Side-chain changes in a minibinder for a YbjN domain-containing protein

The target is a YbjN domain-containing protein from Corynebacterium.

Target sequence: MSEEPTLYPDTPIEDVTLERIGEIFDSEKLEYRVEEQTVGEGETVKILRTGFSNIAIALQVRDDVLVADSVWRGNAPASEGPQLLMVLNKWNQQHFAPTLRFFESSENNLAVSGVREINISHGLSRNQIGAFVMSTLDSMLQSMAFVEEHYPQLVTWEEHNHD

Starting binder sequence: SPKFSEEEVLETFEEVARYLLKKQGLSEELLEEIKELFEEYMSVEDFMNREDYDPDRLRYVFYNMIENFITYLLHKRKRERR

All structures and outcomes here are computed predictions, not measurements, and real binding may differ.

Suppose we are deciding whether to order the Y41F variant. Is it predicted to bind better or worse than the starting binder, our first working design?

Result: Neither; predicted binding is about the same, and the working design stays. In the binder's second helix, either ring rests against target Pro82 and Met86, suggesting that the tyrosine hydroxyl adds little.

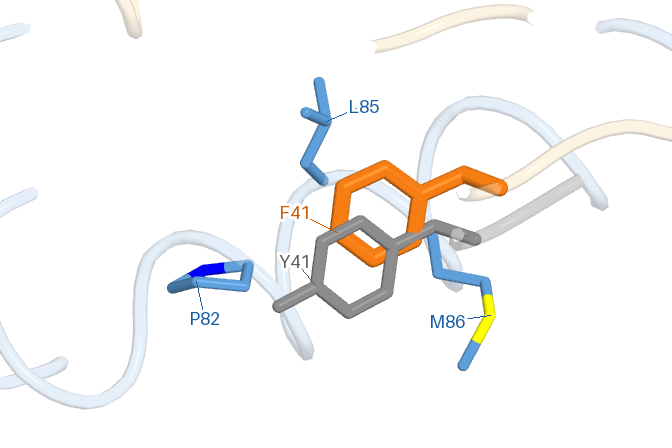
Y41F beside target Pro82, Leu85 and Met86, with the old side chain gray, the new one orange and target residues blue. Dashes in these pictures mark polar contacts in a single prediction; only those that persist from model to model count as bonds in the text.

Could M65I and Y72R together cost the binder some of its grip?

Result: No, the predicted grip tightens, and this becomes the working design. Both mutations lie in the binder's fourth helix. Ile65 touches target Asn89 as methionine did, and adds a hydrogen bond to it from its own backbone. Binder Arg72 keeps the tyrosine's contacts with target Pro82 and Leu85 but gives up Gly81 and Phe102. This design alone cannot tell us which mutation helps.

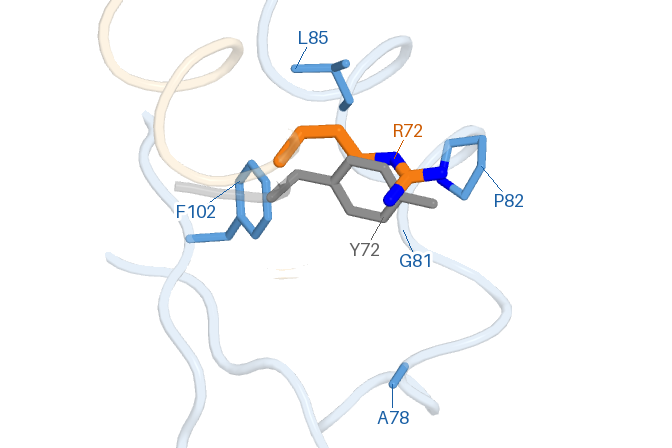
Y72R among target Ala78, Gly81, Pro82, Leu85 and Phe102.

Imagine a binder that differs from the working design only by T71V. How would its affinity compare?

Result: Predicted affinity is far lower. Binder Thr71, in the fourth helix, leans on target Phe102, and with valine the binder cannot be placed reliably. The side chains are similar in size, so the lost hydroxyl may matter, although it showed no hydrogen bond to the target.

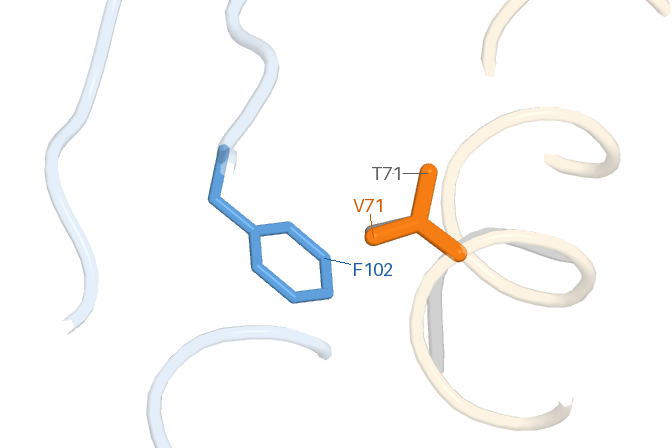
T71V laid onto the earlier design's pose, beside target Phe102.

Could Y53F weaken the interaction with the target?

Result: Yes, it is predicted to weaken it. From a binder loop, Tyr53 hydrogen-bonds to the backbone of target Gln93. Phenylalanine lacks the hydroxyl and only grazes that residue, which probably explains the loss.

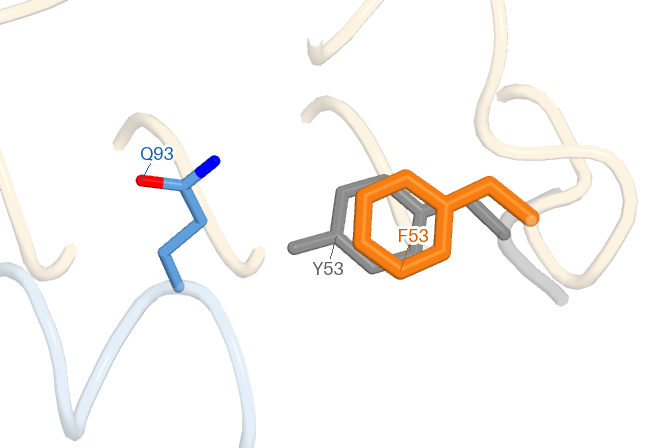
Y53F next to target Gln93.

Is T71G an upgrade over the working design?

Result: No, it is a large predicted downgrade, with no dependable binding position. Glycine removes the side chain that met target Phe102 and also tends to destabilize helices; either could contribute.

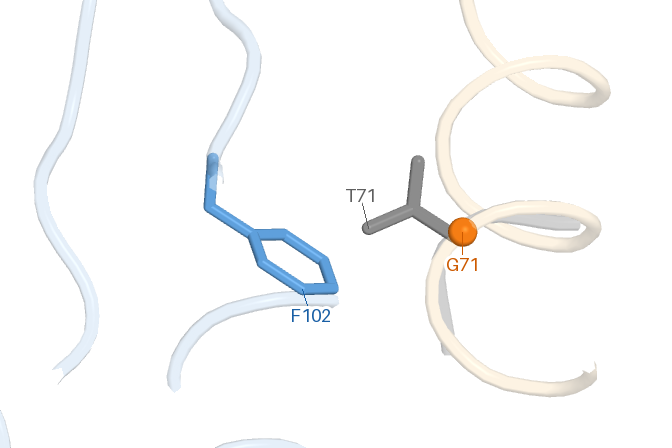
T71G beside target Phe102.

If we ordered the R72I variant, should we expect better or worse binding?

Result: Worse; predicted binding drops. Binder Arg72 lies along target Pro82 and Leu85, whereas with isoleucine the binder's placement is uncertain. A short, branched side chain may fit this surface less well than one with the reach of arginine or tyrosine.

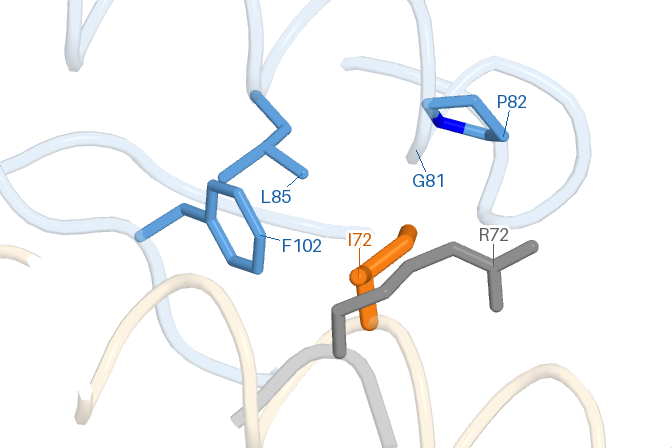
R72I with target Gly81, Pro82, Leu85 and Phe102.

Could R57H loosen the binder's hold on the target?

Result: Yes, the modelled hold loosens greatly. Arg57, in the binder's fourth helix, rests against Phe96 in a target loop, and the histidine variant finds no convincing way to dock. Histidine is shorter and mostly neutral, so it may not replace a long cationic side chain beside an aromatic ring.

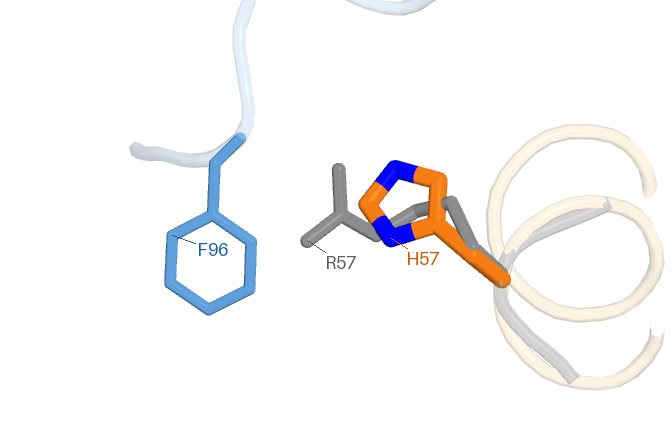
R57H laid onto the earlier design's pose, near target Phe96.

Picture the working design with only Y41E changed. Where would its affinity stand?

Result: Far lower, by prediction, and the arrangement of the complex becomes doubtful. In the working design, binder Tyr41 covers target Leu85 and Met86. Since phenylalanine was tolerated earlier, the likely problem is trading a ring for a charge against these nonpolar residues.

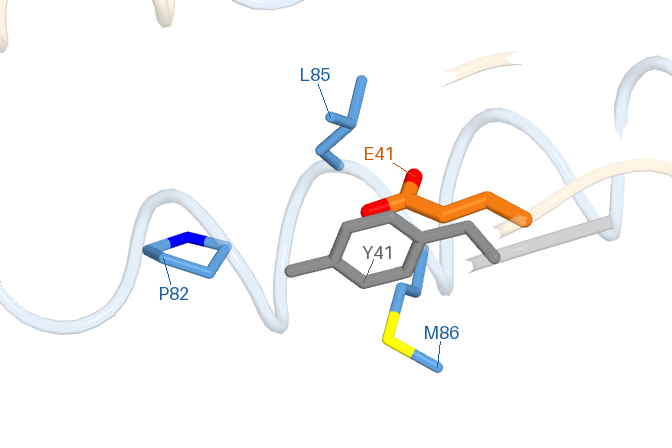
Y41E facing target Pro82, Leu85 and Met86.

Might H75L weaken the interaction?

Result: Unlikely; it is predicted to strengthen it greatly, and it joins the working design. In the binder's fourth helix, His75 touched target Leu110, while Leu75 settles against Phe102 and Glu104 on a target strand. Binder Asn64 also gains contact with target Asn92. Leucine's nonpolar surface plausibly suits the phenyl ring and the carbon portion of the glutamate.

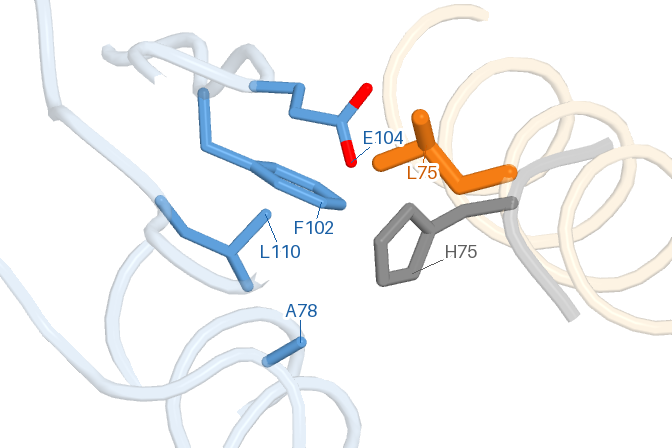
H75L among target Ala78, Phe102, Glu104 and Leu110.

Does T71Y count as an upgrade for binding?

Result: No, the prediction is a sideways move, so binder Thr71 stays. Tyrosine keeps the contact with target Phe102, reaches Phe103 and hydrogen-bonds to the backbone of Glu104. Meanwhile binder Asn64 loses its hydrogen bond to target Arg101, perhaps offsetting those gains.

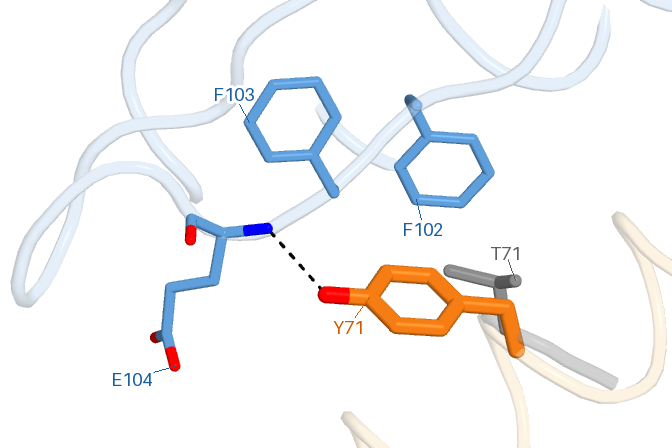
T71Y alongside target Phe102, Phe103 and Glu104.

Say we are considering an order for N68Q. Would it bind better or worse than the working design?

Result: Much worse; predicted binding falls sharply. Asn68, in the binder's fourth helix, hydrogen-bonds to target Asn89 and the backbone of Leu100 while touching Arg101 and Phe102. Glutamine offers the same amide, yet no trustworthy complex emerges. Its extra carbon probably pushes the amide out of position.

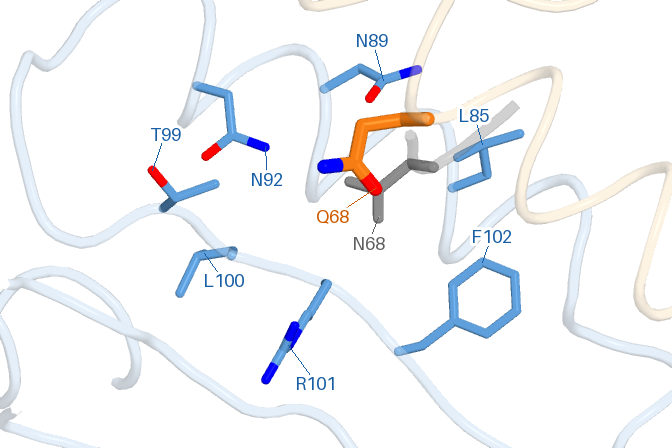
N68Q surrounded by target residues including Asn89, Leu100, Arg101 and Phe102.

Could R57L combined with I65L cost the binder some grip?

Result: Yes, the predicted grip is far looser. Binder Arg57 met target Phe96 and binder Ile65 met target Asn89, but with both as leucine the docking is too uncertain to read new contacts. Either mutation, or both, could be responsible.

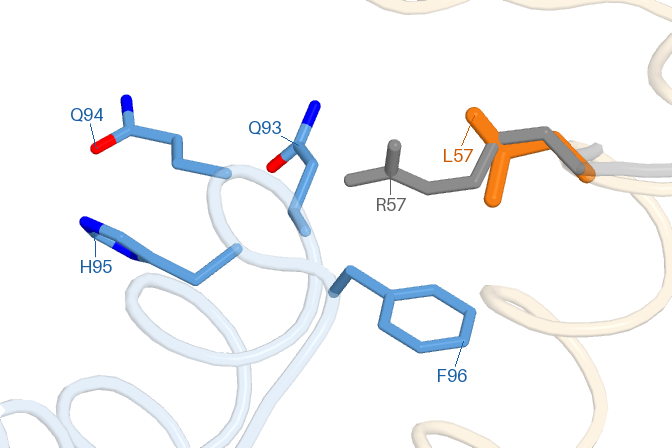
R57L near target Gln93, Gln94, His95 and Phe96.

Imagine that N68E is the only difference from the working design. How would affinity compare?

Result: Expected affinity is far lower, with no well-defined binding mode. Glutamate is longer than asparagine, is charged, and lacks the amide that can donate hydrogen bonds to target Asn89 and the Leu100 backbone. Neutral glutamine also fared badly, so length alone may be enough to spoil the fit.

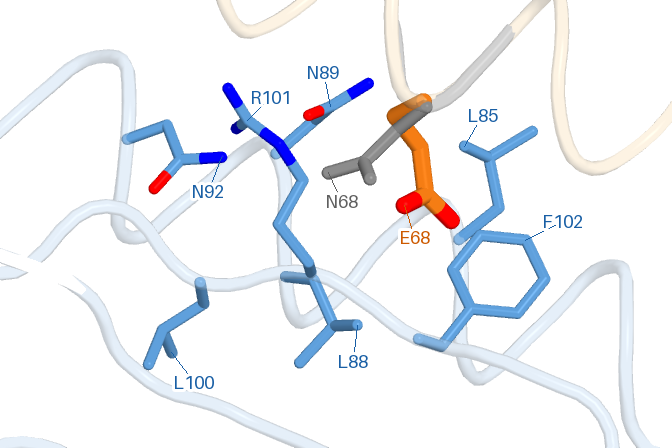
N68E laid onto the earlier design's pose, with target residues including Asn89, Leu100, Arg101 and Phe102.

Could I65M make the interaction weaker?

Result: Yes, it is predicted to be far weaker. Methionine still touches target Asn89, but the hydrogen bond from the binder's backbone disappears, as does the contact between binder Asn64 and target Asn92. This reversal isolates position 65 and supports a contribution from isoleucine in the earlier pair. Its compact shape may seat the helix better.

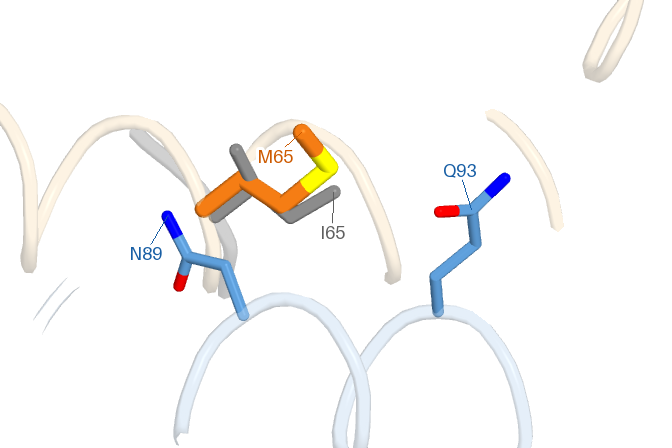
I65M beside target Asn89 and Gln93.

Is the pairing of Y53S and I65L an upgrade?

Result: No, it is a steep predicted downgrade. Binder Ser53 loses the tyrosine's hydrogen bond to the backbone of target Gln93 and makes no lasting contact, while binder Leu65 preserves the interactions with target Asn89. That, with the Y53F result, casts suspicion on serine, but leucine is never tested alone and may share the cost.

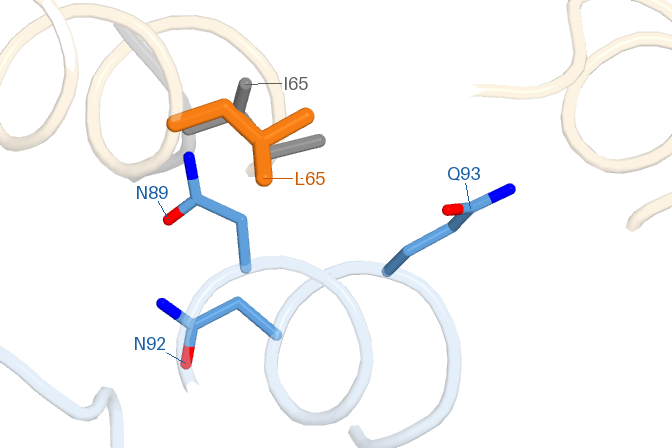
I65L with target Asn89, Asn92 and Gln93.

Before ordering a variant with Y63D and N64Y, should we expect binding to improve or drop?

Result: Predicted binding drops a long way. In the binder's fourth helix, Tyr63 only brushed target Arg101, but its neighbor Asn64 touched target Asn92 and hydrogen-bonded to Thr99 and Arg101. Neither replacement stays in contact, and the binder docks differently. Losing the asparagine's bonds is a plausible cause, though the new charge could also matter.

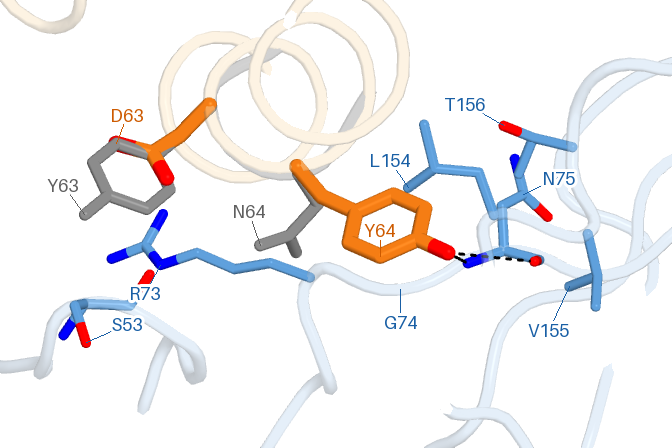
N64Y and Y63D with the old binder laid onto the new pose, near target residues including Ser53, Arg73, Asn75 and Val155.

Could V61A take away some of the binder's grip?

Result: No, the computed grip tightens, and the mutation enters the working design. Val61, in the binder's fourth helix, only skimmed target Asn92 and Gln93, and alanine just skims Asn92. The gains appear nearby: binder Arg57 hydrogen-bonds to the backbone of target His95, and binder Ile65 reaches target Gln93. A smaller side chain may let its neighbors settle closer.

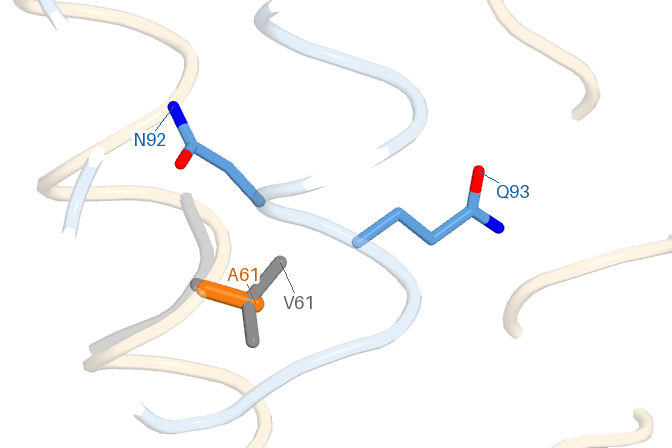
V61A opposite target Asn92 and Gln93.

Consider a version that differs from the working design by Y60F and F69H. How would its affinity compare?

Result: Predicted affinity is much lower, and the binder shifts on the target. Both positions are in the binder's fourth helix. Tyr60 hydrogen-bonded to target Thr99 and the backbone of Phe96; phenylalanine, lacking the hydroxyl, lies against target Val115 and Glu117 instead. Binder His69 keeps the old ring's contact with target Leu85 and adds a hydrogen bond to Asn89, but binder Tyr53 and Arg57 lose their bonds to the target backbone. The missing hydroxyl may drive the shift, though the mutations cannot be separated.

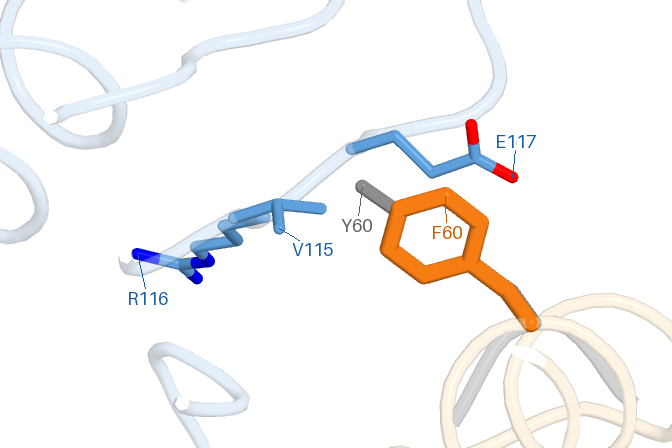
Y60F with the old binder laid onto the new pose, beside target Val115, Arg116 and Glu117.

The best design overall carries V61A, M65I, Y72R and H75L. It is predicted to bind far better than the starting binder, and its interface is modelled with confidence.

Final binder sequence: SPKFSEEEVLETFEEVARYLLKKQGLSEELLEEIKELFEEYMSVEDFMNREDYDPDRLRYAFYNIIENFITRLLLKRKRERR

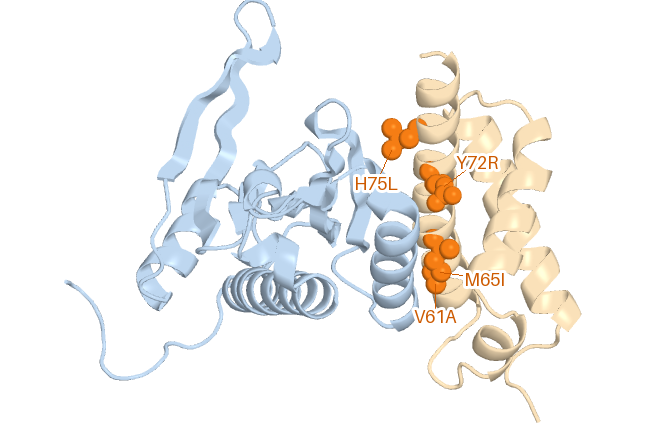
The whole final complex, with the target pale blue, the binder pale orange and side chains that differ from the start as orange spheres.

So what does this target want from a binder? The predictions favor an interface carried mainly by the fourth helix, with closely fitted polar groups at its center. Binder Asn68 bridges target Asn89 and the Leu100 backbone, and appears to need a short amide. Binder Tyr60 and Asn64 hydrogen-bond to target Thr99 and look worth keeping, although each is changed only in a pair. Along target Gln93 to Phe96, the preference is for the hydroxyl of binder Tyr53 and the long side chain of binder Arg57.

Around that center, the predictions favor an aromatic ring at binder position 41 against the target helix, a small alanine at 61, isoleucine at 65, and leucine at 75 against target Phe102. Arginine fares better than isoleucine at binder position 72, and either threonine or tyrosine serves at 71. They argue against a negative charge at 41, valine or glycine at 71, methionine at 65, a longer side chain at 68, and giving up hydrogen bonds to the target's backbone.